# Minibinder substitutions against an SH3b domain-containing protein

The target is an SH3b domain-containing protein from Alphaproteobacteria.

Target sequence: MTRSHLATALRMAALCTLGAAAPAAAQPLDVPFDTYCPPDAQAACFGAATVMGLDPNGDGFLAVRTGPGTQYPMIARIHNGDRVGTYGGVGGWYAISFGPGDRLGWAHGNWLGNHIP

Starting minibinder: NSEAERRAFFRQAVDLLFEIHEPGISRSLRRERLRELAELADEAEEAGFGDIGRTARIHVRRVLRRMQ

Structure prediction before any mutation:
């Protein structure tokens, strides 16, 4: 459905998708993170990474959680080869954007590689 | 409107980052993708997402430096 790479569709649908666009609000996180960057930042404030290193004979997924720790509820599963945006990290966990809806969450960096910092 | 637009700019930037860093990419295609990322940065800034624009330009500069 719809709207994950929606810049064009949002523009086209500015008049037609009024009812559909409203539910696209960001999912609440137990530990939110700031996707904004200070105006004078000299380092990139977001980058990218690829999910890798998951045991194909194990559970086969990386949990995406509402906060940086296994105590936080899982909200999604991502898999080897999945591409994510990265915003930074806390204690070995990365703040990420993921999936077709550009959802936000936290994933453990042990299974993130090919970083574009 | 603004959150959906912001996410779309971020997604496009990340997609271009992956293309720019694709193993085996030709030098000419990498330059074209870098031009696209720089243009996206300008568009993001015009749309009010200057932080996205700034970060995208940092990535462009970093890659160009490596190509010298």
């Amino acid at each position: 459905m719809t709207r994950s790479h929606l810049a064009t569709a949002l523009r086209m649908a500015a008049l037609c998708t009024l009812g559909a666009a409203a539910p696209a609000a960001a999912q609440p996180l137990d530990v939110p993170f700031d996707t904004y960057c200070p105006p004078d930042a000299q380092a990139a404030c977001f980058g990218a990474a690829t999910v890798m290193g998951l045991d194909p004979n194990g559970d086969g997924f990386l949990a995406v959680r509402t906060g940086p720790g296994t105590q936080y509820p899982m909200i999604a599963r991502i898999h080897n080869g999945d591409r994510v945006g990265t915003y930074g990290g806390v204690g070995g966990w990365y703040a990420i954007s993921f999936g077709p809806g550009d959802r936000l969450g936290w994933a453990h960096g042990n299974w993130l590689g090919n970083h574009i910092p | 409107n603004s959150e959906a637009e912001r996410r779309a700019f971020f997604r496009q930037a990340v997609d271009l980052l992956f293309e720019i860093h694709e193993p085996g990419i030709s030098r000419s295609l990498r330059r074209e993708r870098l031009r696209e990322l720089a243009e996206l940065a300008d568009e993001a800034e015009e749309a009010g997402f200057g932080d996205i624009g700034r970060t995208a330009r940092i990535h462009v500069r970093r890659v160009l430096r490596r190509m010298q």

All structures and outcomes here were computed, and none was measured.

## 1. R6Y+R54N+H59F

R6Y+R54N+H59F ranked far lower than the starting design. In the binder, R6 (helix 1) had hydrogen-bonded to the backbone of target T35, while R54 and H59 (helix 3) had bonded to the target backbone at C37, P38, P39 and F46. All these bonds disappeared, although F59 lay against target A44, I116 and P117. Exposed loop backbone probably needs polar partners, but no single substitution could be blamed.

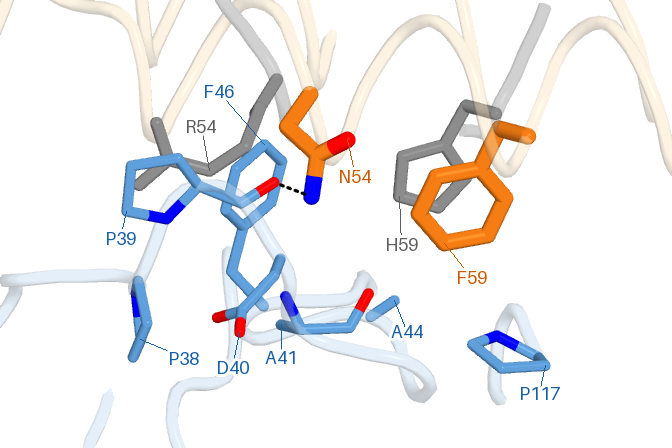
H59F and R54N near target P38, P39, A44, F46 and P117, with old side chains in gray, new ones in orange and target residues in blue. Dashes in these pictures mark polar contacts in a single prediction; a bond that most other predictions lack is treated as absent in the text.

## 2. F18W

F18W was a much poorer predicted binder than the starting design. On binder helix 1, F18 had rested against target A48, A49, R83 and I116. Tryptophan lost A49, and binder R54 lost its bond to target P39. The larger ring may have fitted this patch less well.

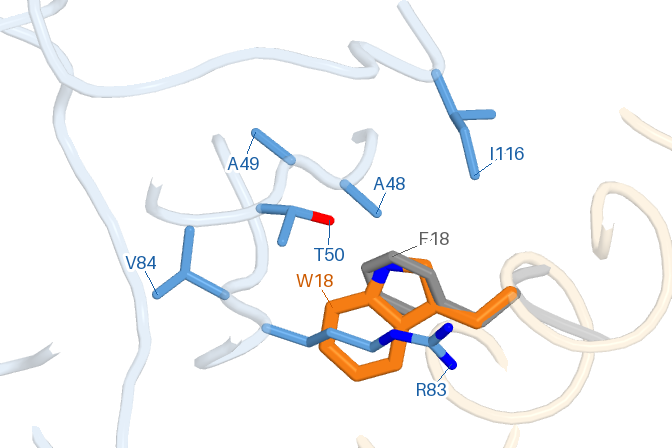
F18W beside target A48, A49, R83 and I116.

## 3. A8S+T55N

A8S+T55N came out about level with the starting design, which remained the current lead. Binder position 8 made no lasting target contact as either residue. On helix 3, N55 kept threonine's hydrogen bond to the backbone of target C45 and added one to F46, with no evident net benefit.

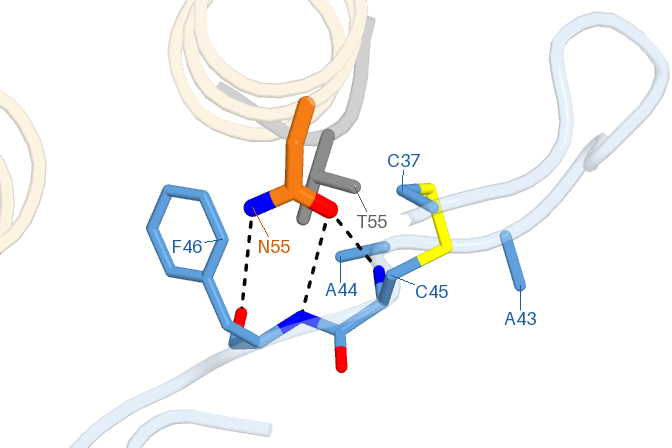
T55N beside target A44, C45 and F46.

## 4. D51S

D51S was predicted to bind better and became the current lead. Serine, on binder helix 3, gave up aspartate's contact with target Y36 but kept the hydrogen bond to the C37 backbone. Binder R54 now lay against target C37 and P38, so the smaller side chain may have let the loop settle closer. The gain came despite losing the bond from binder R6 to target T35 and the salt bridge from binder E22 to target R83.

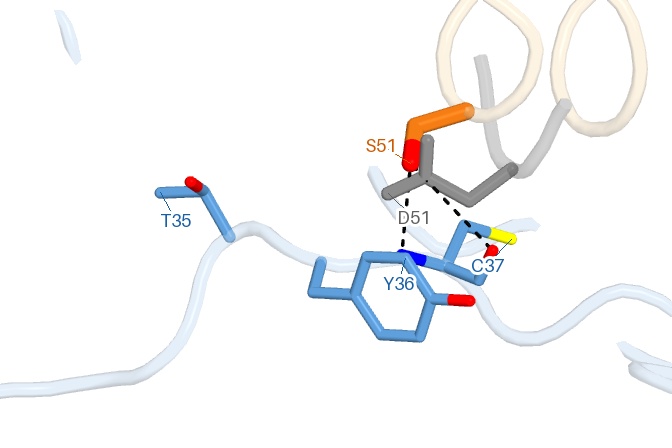
D51S beside target T35, Y36 and C37.

## 5. R6W+F18Y+I52R

R6W+F18Y+I52R came out far behind the current lead in the prediction, with no reliable binding arrangement. Binder R6 had no stable contact to lose, but I52 had touched target F46, and F18 had covered the patch around target A48. A charge and a hydroxyl at these largely nonpolar contacts were both plausible causes.

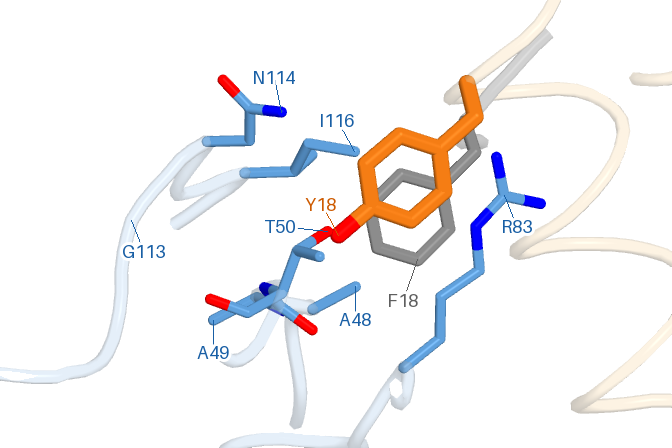
F18Y, overlaid on the earlier design's pose, near target A48, A49, R83 and I116.

## 6. F18P+R62K

F18P+R62K ranked far lower, and the mutant could not be placed confidently on the target. Proline removed the aromatic ring from binder helix 1 and may have distorted the helix. On helix 3, the shorter lysine might not have reproduced the hydrogen bond from R62 to the backbone of target P117.

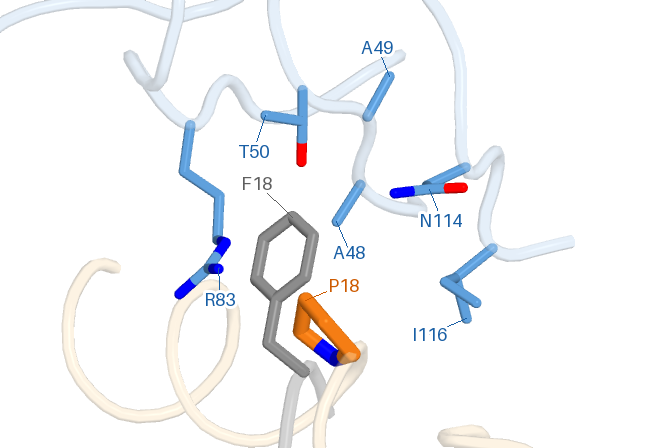
F18P near target A48, A49, R83 and I116.

## 7. T55Q

With T55Q, the binder was expected to be much weaker. Glutamine kept the bond to the target C45 backbone and also reached target C37, but the binder shifted, and its R54 lost the bond to target P38. Since asparagine had been tolerated, glutamine's extra length probably crowded the loop.

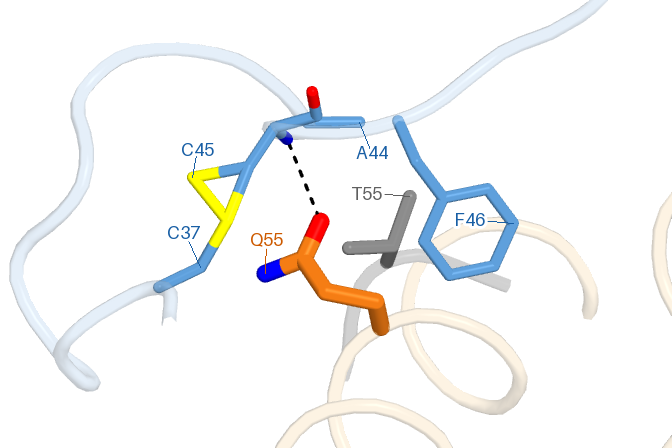
T55Q beside target C37, A44, C45 and F46.

## 8. R11L+T55Y+R62W

R11L+T55Y+R62W was predicted to bind far worse, and its position on the target was uncertain. The substitutions removed the binder arginines that had bonded to the backbone of target P100 and P117. They also put a bulky ring at position 55, where even glutamine had fared badly. Any of these could have contributed.

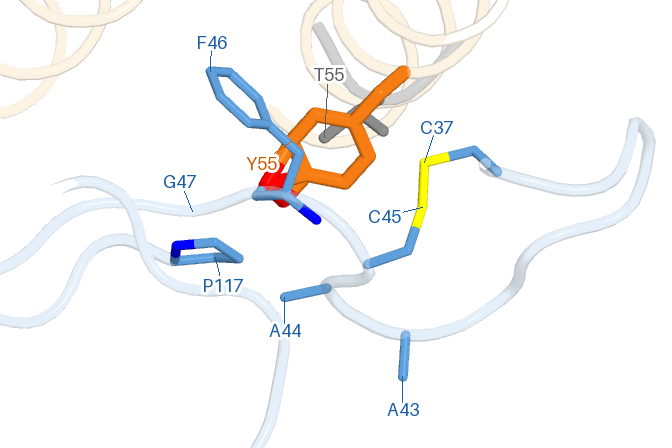
T55Y near target C37, A44, C45 and F46.

## 9. D15E

D15E ranked far below the current lead. Neither residue at this helix 1 position touched the target consistently, yet the binder moved, and its S51 and R54 both lost their bonds to the target C37 backbone. The contacts did not explain why so conservative a substitution caused that shift.

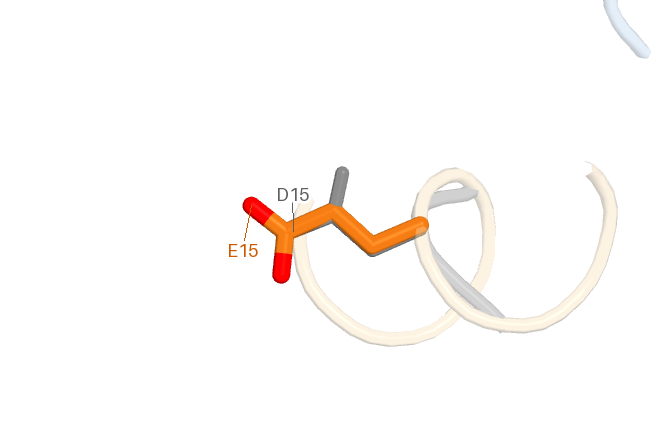
D15E, with the old binder overlaid on the new pose and no target residue close enough to be drawn.

## 10. T55N+H59N

T55N+H59N fell far behind in the prediction and gave no dependable model of the complex. Binder T55 and H59 had bonded to the backbone of target C45 and F46, respectively. T55N had been tolerated in mutant 3, so suspicion fell on the shorter side chain at 59, although that earlier mutant had a different background.

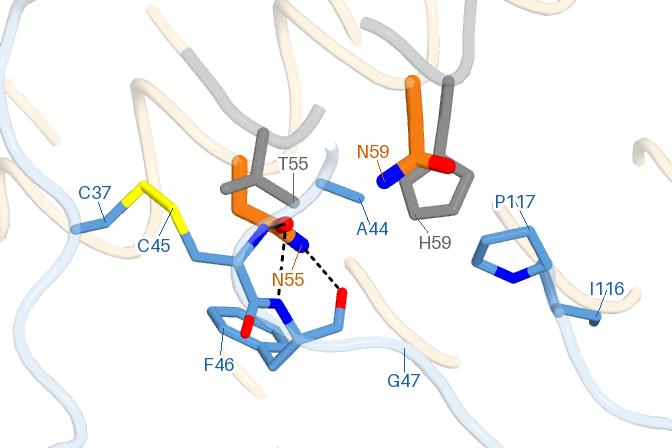
T55N and H59N near target A44, C45, F46 and P117.

## 11. L17F+R54I

L17F+R54I was a far poorer predicted binder, without a well-defined placement. Binder L17, on helix 1, had only grazed target I116, whereas R54 had lain along target C37, P38 and P39 and bonded to that loop's backbone. Isoleucine's side chain cannot donate hydrogen bonds, a likely cost, though the added bulk at 17 may also have mattered.

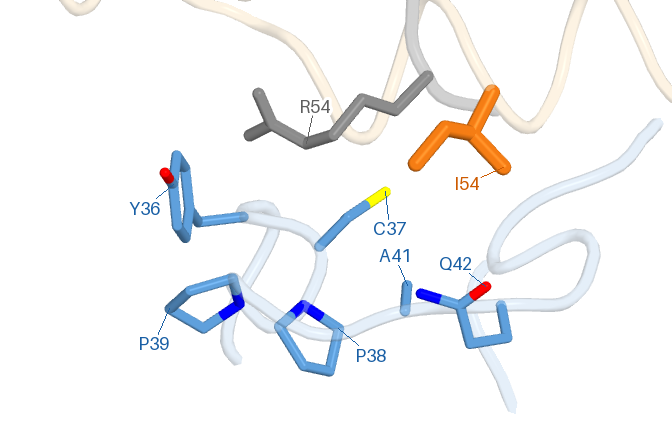
R54I near target C37, P38 and P39.

## 12. R11I+D15E+L17V

R11I+D15E+L17V ranked much lower, and no convincing complex emerged. On binder helix 1, isoleucine replaced the arginine that had bonded to the target P100 backbone, and valine shortened a side chain that scarcely reached target I116. D15E had already been very damaging alone, so little could be inferred about the other substitutions.

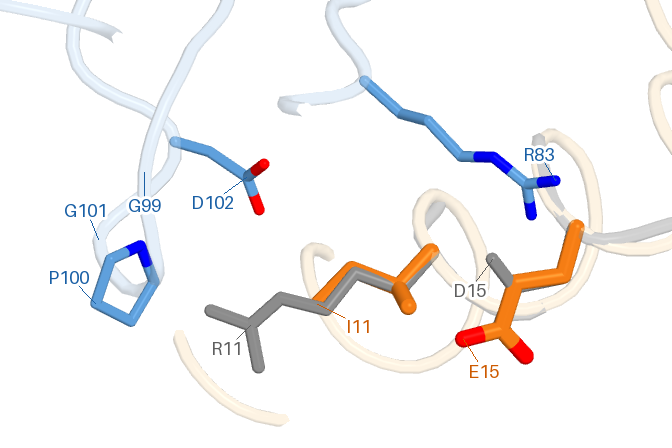
R11I and D15E, overlaid on the earlier design's pose, with target R83, P100, G101 and D102.

## 13. R7I+T55S

R7I+T55S came out ahead in the prediction and became the current lead. On binder helix 1, I7 still touched target D102 but no longer G101. S55 kept the bond to the target C45 backbone with less bulk. The binder shifted, bringing its V14 against target G85 and its L17 against target F46. A smaller residue at 55 may have let helix 1 seat more snugly, but neither substitution was tried alone.

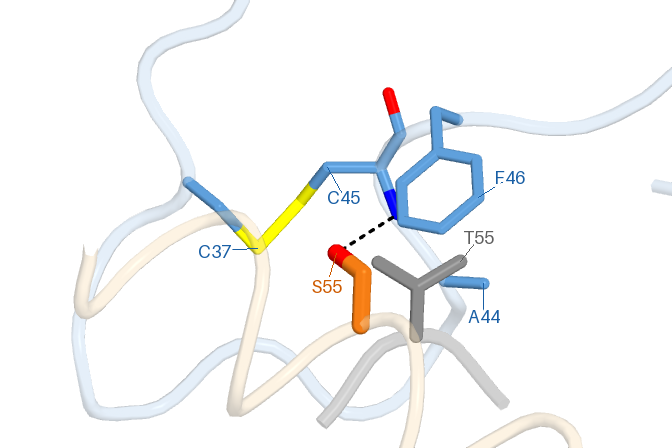
T55S beside target C37, A44, C45 and F46.

## 14. F18S

F18S was expected to be a weaker binder than the current lead. Serine touched only target R83, giving up A48, A49 and I116. The binder moved, and its R11 lost a salt bridge to target D102 while its R6 gained one. Serine was probably too small and polar to cover the nonpolar patch.

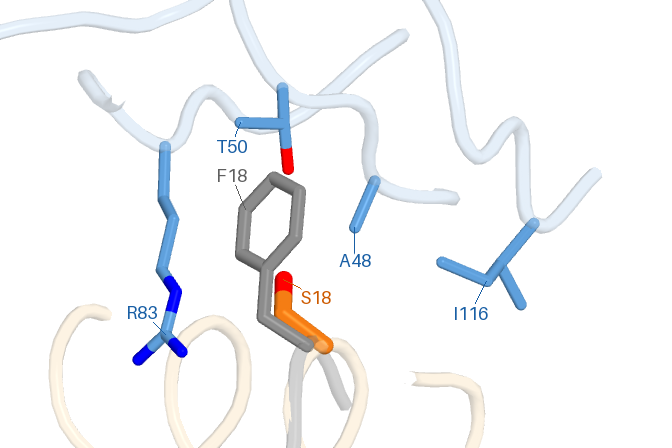
F18S, with the old binder overlaid on the new pose, near target A48, R83 and I116.

## 15. S51A+R62W

S51A+R62W was predicted to bind much worse. Binder A51 still touched target C37, and W62 lay against target P117, but the hydrogen bonds to the backbone at both sites were gone. Nonpolar contact apparently did not make up for them, though the separate costs remained unknown.

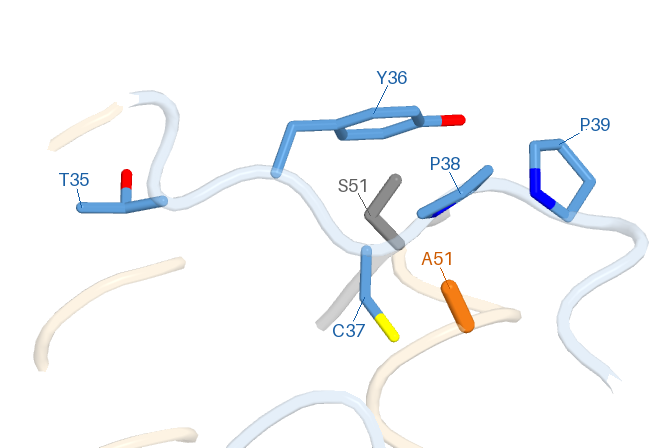
S51A beside target Y36, C37 and P38.

## 16. I7R+A38D+S51D

I7R+A38D+S51D ranked higher and was kept as the current lead. Binder R7 bonded to the backbone of target D102 and reached L104. The restored D51 regained target Y36 while keeping the C37 bond, and binder R6 again bonded to target T35. D38, on binder helix 2, stayed clear of the target, like the alanine before it. Since serine had beaten aspartate in mutant 4, the preference at 51 may have depended on the surrounding sequence.

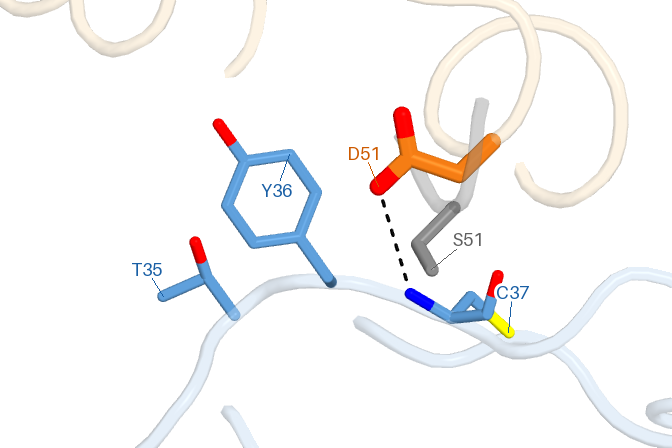
S51D beside target T35, Y36 and C37.

## The best design

Mutant 16 was the best overall, ranking far higher than the starting design with a confidently predicted interface. Positions 7 and 51 had reverted, leaving only A38D+T55S. Of these, only position 55 touched the target, making it the likelier source of the gain, though this was never isolated.

Final sequence: NSEAERRAFFRQAVDLLFEIHEPGISRSLRRERLRELDELADEAEEAGFGDIGRSARIHVRRVLRRMQ

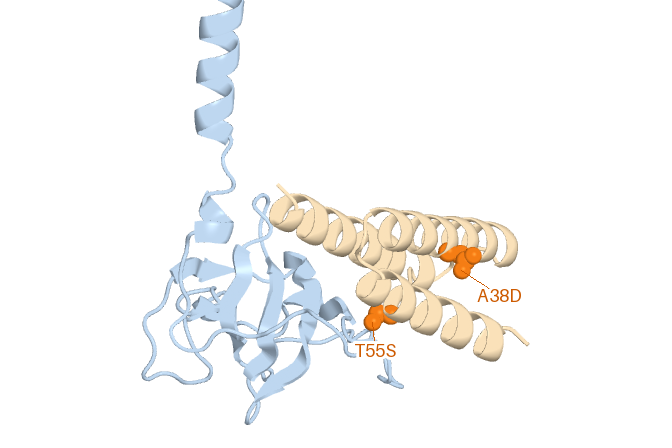
The final complex, with the target in pale blue, the binder in pale orange and side chains that differ from the start as orange spheres.

## What the target wants from a binder

The predictions favored nonpolar side chains on binder helix 1: F10, A13, V14 and L17 around target F46, and F18 over target A48, A49, R83 and I116. At 18, both tryptophan and serine did worse than phenylalanine. Charged residues flanked this core, with binder R7 and R11 at target D102 and binder E22 at target R83, although the arginine at 7 was replaceable.

On helix 3, the predictions favored hydrogen bonds to the target's exposed backbone: aspartate or serine at 51 and arginine at 54 for target C37, a compact polar residue at 55 for C45, histidine at 59 for F46, and arginine at 62 for P117. The evidence for 54, 59 and 62 came only from combined substitutions.

The predictions argued against long or bulky side chains at binder position 55, against trading backbone-bonding residues for nonpolar ones, and against assuming that a substitution without target contacts, such as D15E, is harmless.